# Mutational analysis of a nanobody designed against an archaeal ArsR family regulator

The target is an archaeal ArsR family transcriptional regulator, or possibly one domain of it: MDGEELVQLLTDEYGAKILVATYRSPKSALELSQKLGIPIAACYRRIHALENVGLLECVGVERGLKGKKIKLYKSKIKQVMIYFERGNMRVKLVYENGEIKNIVYPRGQANV

The starting design is a 112-residue nanobody (VHH): EVQLVESGGGLVQAGGSLRLSCVASGIIFDDDWLAWYRQPPGNERDWVATIMDGKTYYADSVKGRFTVSRDNAKNTLYLQMNSLEPEDTATYYCWDRDNRIWGQGTLVTVSS

Predicted complex (target, then binder):
Amino acid sequence: MDGEELVQLLTDEYGAKILVATYRSPKSALELSQKLGIPIAACYRRIHALENVGLLECVGVERGLKGKKIKLYKSKIKQVMIYFERGNMRVKLVYENGEIKNIVYPRGQANV
Amino acid sequence: EVQLVESGGGLVQAGGSLRLSCVASGIIFDDDWLAWYRQPPGNERDWVATIMDGKTYYADSVKGRFTVSRDNAKNTLYLQMNSLEPEDTATYYCWDRDNRIWGQGTLVTVSS
């Protein structure tokens, strides 16, 4: 997992909101768009990015209108802690399975 | 009247097993998106497991220990809980997402 990519994704306005909203219960992209006020296309892009880095997972499908299958997503992360410490950035990830990762970066890029 | 009724909860020692049942009346589960949630004392309701289209999904905290299944002939959803831990103590709820209906809950207490 690239530390710069992870920090960008976790500090993204939409990405962080999606992780928070899917923490206790799975939700569809449409539910997230409506509840969070995020454009549906932006929701899908963040969902894909979060899945790719292993922070979000599809945990079921429901039937939509006309037999359409709609994916439901759940956060795999129990806690995310971001620290600014003596000019460095540190991210602590606590996964639902209890695994803990600490990722420390030199100066992060301003690009998020 | 439409009801989901959970049963099978109780007191069990750590390392033990329990099997929960959820029986529907007034509706037929059919291919519905069915789930178990749990509410630990003093906390919010958390997703545990889902079954839909013969596929099963689990929260990471219970993966490998819990098994969700269904018996459509009996209109019943099951949760087999093995290797129980004190952290599994909660009121367990049955959820039918397609019909948007909750069961009344069954209390599971795991003692150390």
């Amino acid at each position: 997992m690239d530390g710069e990519e992870l920090v960008q994704l976790l500090t993204d306005e939409y990405g962080a909101k999606i992780l928070v909203a899917t923490y206790r219960s799975p939700k569809s992209a449409l539910e997230l768009s409506q509840k969070l006020g995020i454009p549906i296309a932006a929701c899908y892009r963040r969902i894909h990015a979060l899945e790719n880095v292993g922070l979000l997972e599809c945990v079921g499908v429901e039937r939509g209108l006309k037999g359409k299958k709609i994916k439901l997503y759940k956060s795999k992360i129990k806690q995310v802690m971001i620290y600014f410490e003596r000019g460095n950035m540190r991210v602590k990830l606590v996964y639902e399975n209890g695994e803990i990762k600490n990722i420390v970066y030199p100066r992060g890029q301003a690009n998020v | 009247e439409v009801q989901l009724v959970e049963s099978g909860g109780g007191l069990v020692q750590a390392g033990g097993s329990l099997r929960l049942s959820c029986v529907a009346s007034g509706i037929i589960f059919d291919d519905d998106w069915l789930a178990w949630y749990r509410q630990p004392p003093g906390n919010e309701r958390d997703w545990v497991a889902t079954i839909m289209d013969g596929k099963t999904y689990y929260a990471d905290s219970v993966k490998g220990r819990f098994t969700v299944s269904r018996d459509n002939a009996k209109n019943t959803l099951y949760l087999q809980m093995n290797s129980l831990e004190p952290e599994d103590t909660a009121t367990y709820y049955c959820w039918d997402r397609d019909n948007r209906i909750w069961g009344q809950g069954t209390l599971v207490t795991v003692s150390s």

Both chains are numbered sequentially, without an antibody numbering scheme. The site centres on target strand residues E57 to R63, K69, L72 and K74, together with helix residue E31 and loop residues R24 to P26, K76, E96 and N97. The binder's CDRs mainly address the strands, while its framework meets the loops. All structures and binding effects described here come from computation, and none has been measured.

Each trial is compared with the parent sequence, meaning the best design at that point.

## 1. Y57L

The CDR2 mutation Y57L is predicted to diminish binding. The parent's tyrosine lies against target V59 and G60, whereas the leucine variant cannot be placed reliably. Glycine leaves the strand backbone exposed, and a flat ring probably covers it better than a branched side chain.

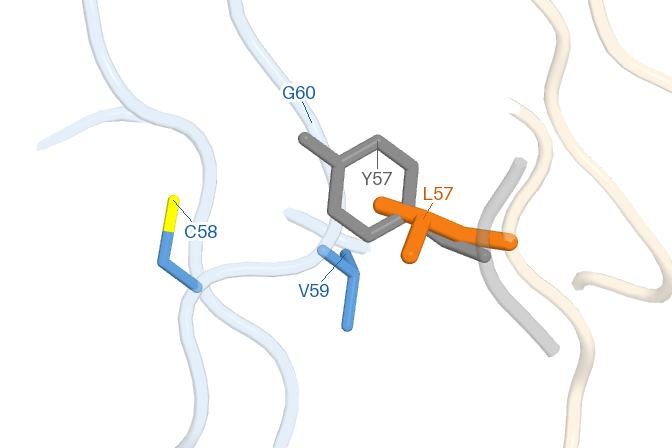
Y57L near target C58, V59 and G60, with the old side chain gray, the new one orange and target residues blue. Here and below, any dashes link polar atoms that lie close in one sampled model; the discussion ignores those that don't recur across predictions.

## 2. D53G and Y57R

With D53G and Y57R in CDR2, the nanobody is expected to be a weaker binder. It gives up both the aspartate that pairs with target K69 and the ring over V59 and G60, and its position becomes uncertain. This trial cannot separate the two losses.

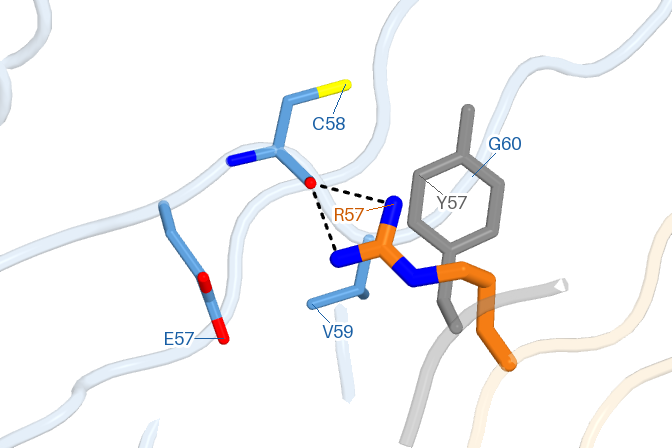
Y57R beside target E57, C58, V59 and G60.

## 3. D31S and R97Q

Combining D31S in CDR1 with R97Q in CDR3 is predicted to diminish binding. In the parent, D31 forms a backbone hydrogen bond to target R63, and R97 makes salt bridges with target E31 and E62. Both replacements remove a charge, but without a dependable model neither can be singled out.

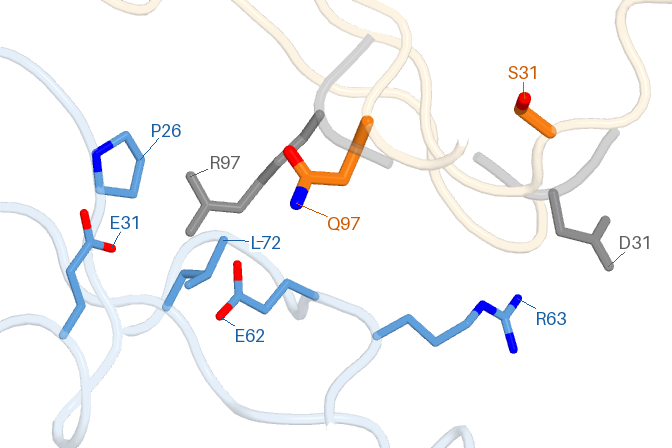
R97Q and D31S with target P26, E31, E62, R63 and L72.

## 4. R97V

R97V alone is expected to give a weaker binder, and no clear binding mode emerges. Arginine pairs with target E31 and E62 while resting against E62 and L72. Valine presumably lacks both the reach and the charge for this role.

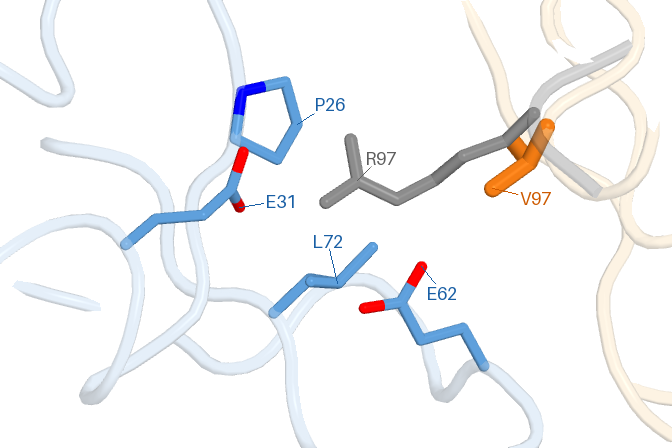
R97V, laid onto the earlier design's pose, near target P26, E31, E62 and L72.

## 5. W33V

The CDR1 mutation W33V is predicted to leave binding essentially unchanged, and it is not retained. Tryptophan hydrogen-bonds to the backbone of target V61 and lies against E62 and L72, while valine only grazes E62 and R63. The contacts do not explain this tolerance, although they suggest that the hydrogen bond is dispensable.

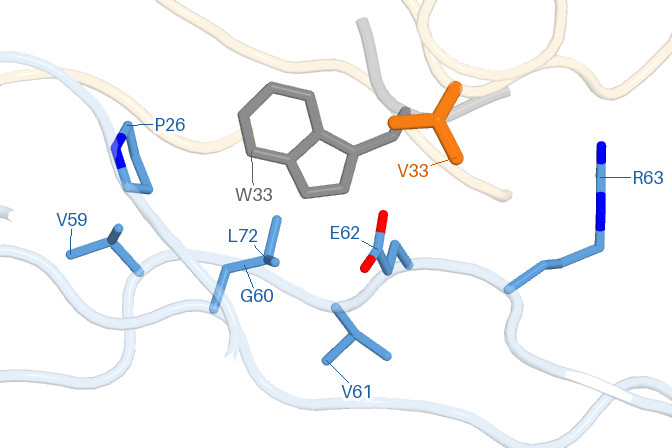
W33V with target P26, V59, G60, V61, E62, R63 and L72.

## 6. Y57R

On its own, Y57R is expected to produce a weaker binder, with no reliable placement on the target. It therefore does not need D53G to have this effect. A flexible, charged side chain seems a poor substitute for a ring over target V59 and G60, even with the acidic E57 nearby.

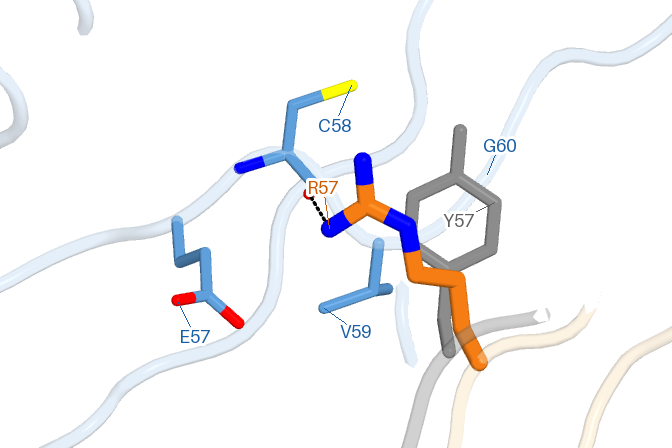
Y57R near target E57, C58, V59 and G60.

## 7. T50I

Binding is predicted to diminish with T50I in CDR2. Threonine makes only glancing contact with target V59, and the isoleucine variant yields no trustworthy complex. The larger side chain may crowd its neighbours, but the contacts do not establish a cause.

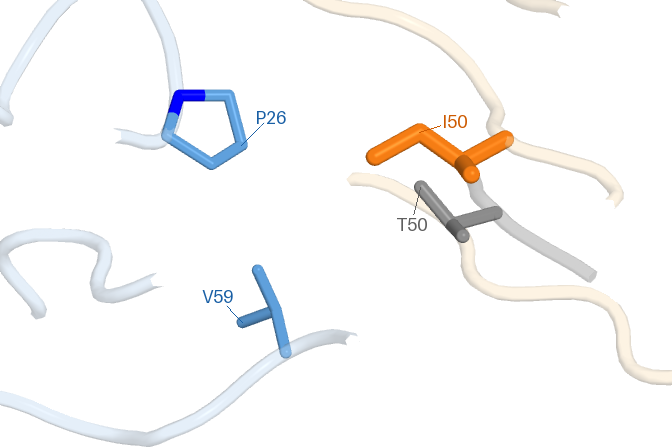
T50I beside target P26 and V59.

## 8. F29I

F29I in CDR1 is predicted to boost binding, and the variant becomes the parent sequence. Neither residue makes consistent contact with the target, so the interface offers no direct explanation. An effect on the shape of CDR1 is possible.

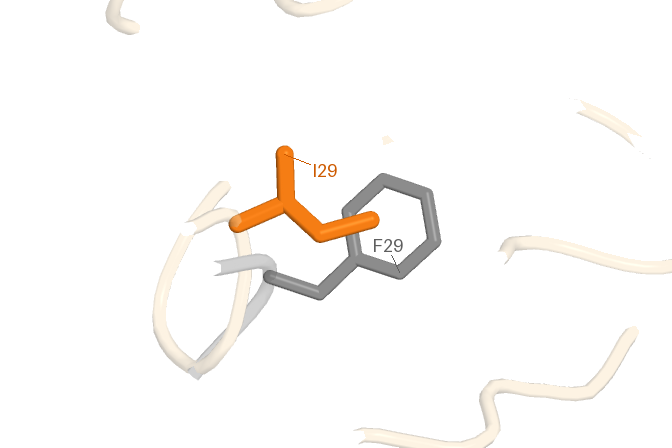
F29I, with no target residue close enough to be drawn.

## 9. W33D

The W33D variant is expected to be a much weaker binder, and its orientation is unresolved. Aspartate replaces the ring that meets target V61, E62 and L72 with a negative charge close to E62. Given that valine is tolerated, repulsion and the loss of nonpolar character are likelier causes than size alone.

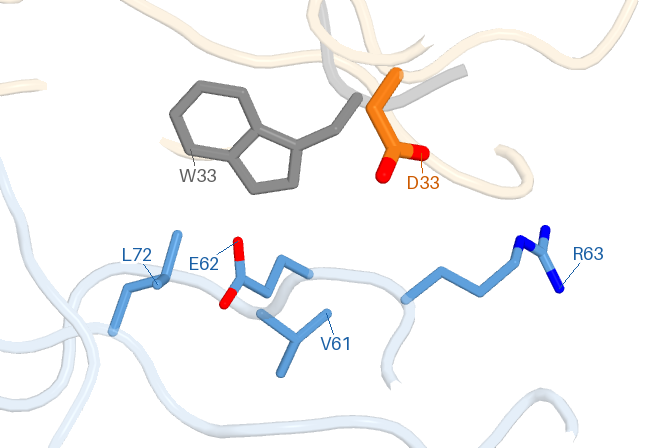
W33D among target V61, E62, R63 and L72.

## 10. R97S

R97S is predicted to diminish binding sharply, leaving no credible docked arrangement. Serine is too short to cover target E62 and has no charge to offer either E31 or E62. As with valine, the lost salt bridges are the probable cause.

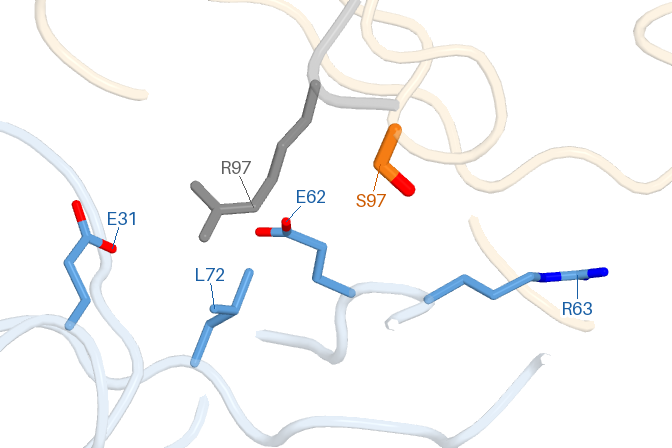
R97S with target E31, E62, R63 and L72.

## 11. W33Y and K55S

Together, W33Y and the CDR2 mutation K55S are expected to make a stronger binder, and both pass into the parent sequence. Tyrosine gives up the hydrogen bond to target V61 but lies against V61, E62 and L72. Position 55 has no persistent target contact before or after. The gain could reflect a better-fitting ring, the removed positive charge, or both.

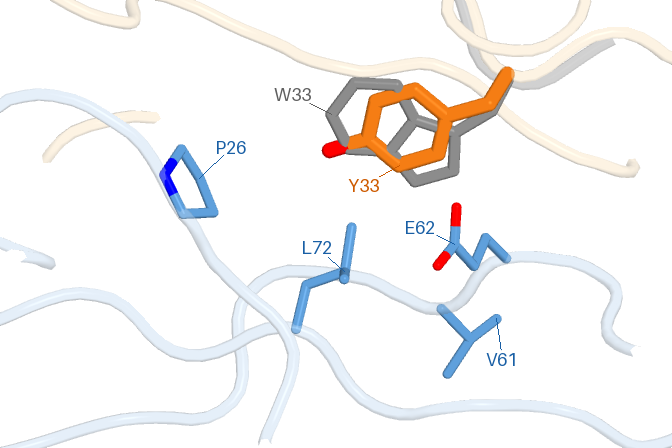
W33Y near target P26, V61, E62 and L72.

## 12. R97S

In the updated parent, R97S is again expected to yield a far weaker binder. Serine merely brushes target E62, and the salt bridges to E31 and E62 disappear.

The effect also spreads. Binder Y33 trades target L72 for R63, M52 trades E62 for G60, and Y37 loses its hydrogen bond to S25, which W47 now touches. Arginine thus appears to hold the wider interface in register.

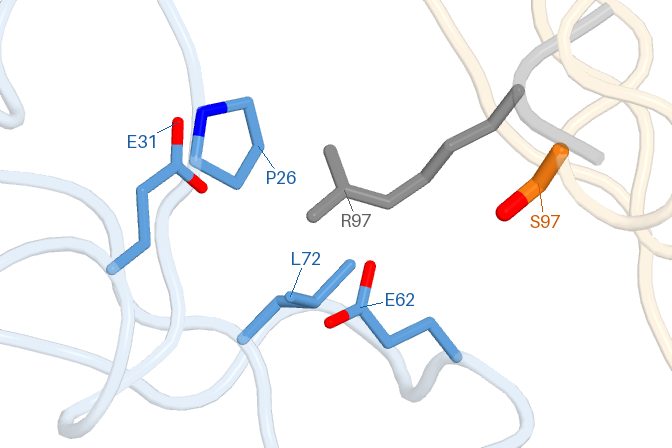
R97S beside target P26, E31, E62 and L72.

## 13. D31S

D31S by itself is predicted to diminish binding. The backbone hydrogen bond to target R63 is lost, and a salt bridge gained between binder D32 and R63 evidently fails to compensate. Because serine has the same backbone groups, aspartate may act by positioning the loop or attracting the arginine.

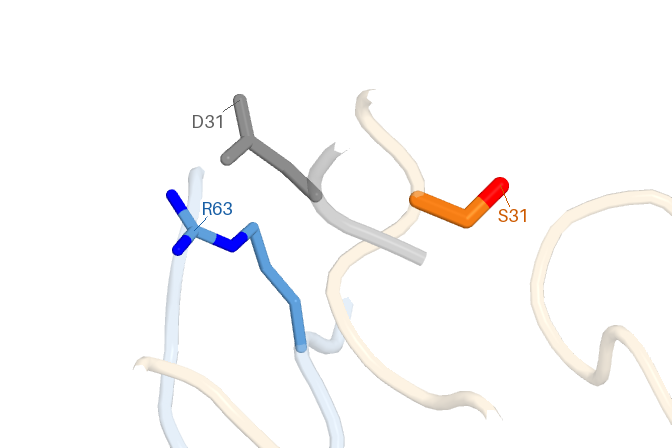
D31S next to target R63.

## 14. Y33G

A large drop in binding is predicted for Y33G. Tyrosine covers target V61, E62 and L72, whereas glycine maintains no contact. Removing the side chain probably leaves a gap and may also loosen CDR1.

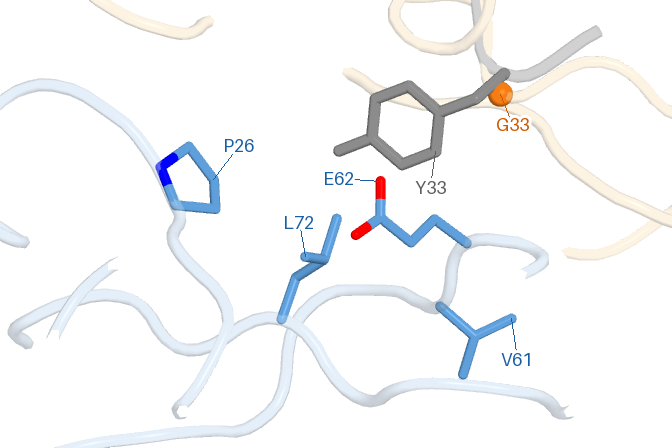
Y33G with target P26, V61, E62 and L72.

## 15. Y33N and Y57F

The design carrying Y33N and Y57F is expected to be a weaker binder. Asparagine regains a hydrogen bond to the backbone of target V61 but loses the ring's packing, while phenylalanine still lies against V59 and G60. The contacts point towards position 33, although the missing hydroxyl at 57 may contribute.

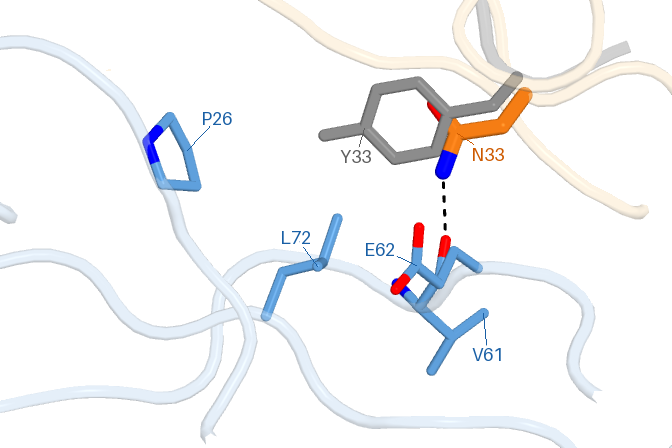
Y33N near target P26, V61, E62 and L72.

## 16. D32W and M52I

D32W in CDR1 with M52I in CDR2 is predicted to diminish binding greatly, and the complex cannot be modelled with confidence. In this parent, D32 has no lasting target contact, while M52 lies along target V61, E62 and R63. Either the added bulk at 32 or the stiffer, branched side chain at 52 could be responsible.

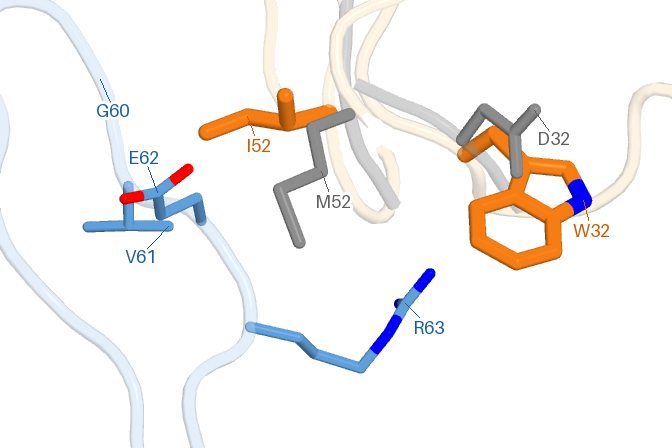
M52I and D32W, laid onto the earlier design's pose, with target G60, V61, E62 and R63.

## 17. Y57W

Y57W is predicted to boost binding and is carried into the parent sequence. Tryptophan keeps the contacts with target V59 and G60 and extends them to V61. Alongside the leucine and arginine results, this suggests that the strand rewards a broad aromatic face.

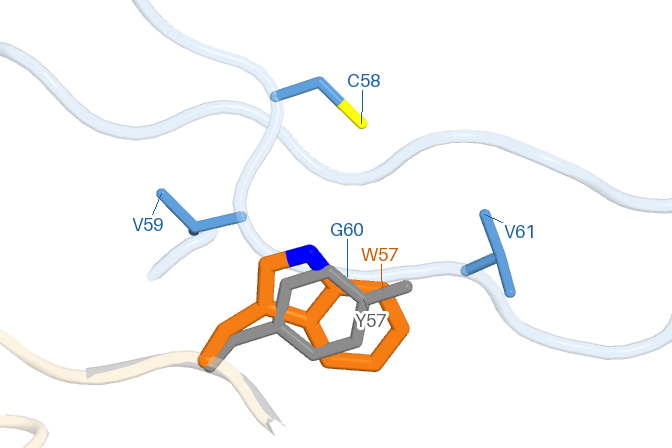
Y57W against target C58, V59, G60 and V61.

## 18. D31H

D31H is expected to make the nanobody a much weaker binder. The parent's backbone hydrogen bond to target R63 cannot be confirmed, because the variant has no well-defined placement. Like serine, histidine removes a negative charge near that arginine, and its bulk may add to the penalty.

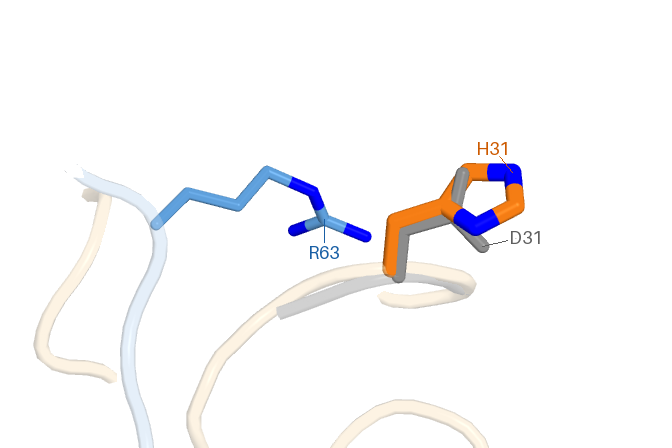
D31H, laid onto the earlier design's pose, beside target R63.

## The resulting design and the preferences of the site

The best design overall comes from trial 17 and carries F29I, W33Y, K55S and Y57W: EVQLVESGGGLVQAGGSLRLSCVASGIIIDDDYLAWYRQPPGNERDWVATIMDGSTWYADSVKGRFTVSRDNAKNTLYLQMNSLEPEDTATYYCWDRDNRIWGQGTLVTVSS

It is expected to be a far stronger binder than the starting design, although confidence in its modelled interface is only moderate.

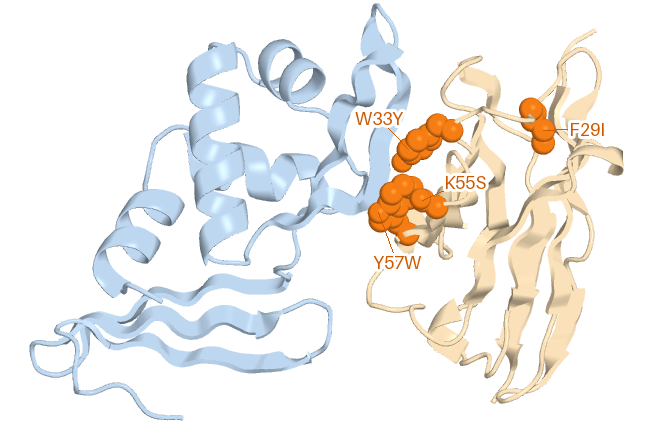
The whole final complex, with the target pale blue, the binder pale orange and side chains that differ from the start as orange spheres.

The predictions favor nonpolar cover for the target's V59 to V61 stretch and L72. Binder position 57 does best with tryptophan. Position 33 suits an aromatic ring, with tyrosine favored in combination with S55, and it also tolerates valine. I29 is preferred to phenylalanine without touching the target.

Around this patch, the predictions favor complementary charge, with R97 facing target E31 and E62 and D31 beside target R63. Binder D53 pairs with target R63 and K69, and M52 lies along the strand, but neither is tested alone. The framework supplies E44 and D46 against target R24, Y37 against S25, and W47 against R24, P26, V59 and K74, all untested by mutation.

The substitutions to avoid, according to these predictions, are short neutral residues at 97, glycine or aspartate at 33, leucine or arginine at 57, serine or histidine at 31, and isoleucine at 50.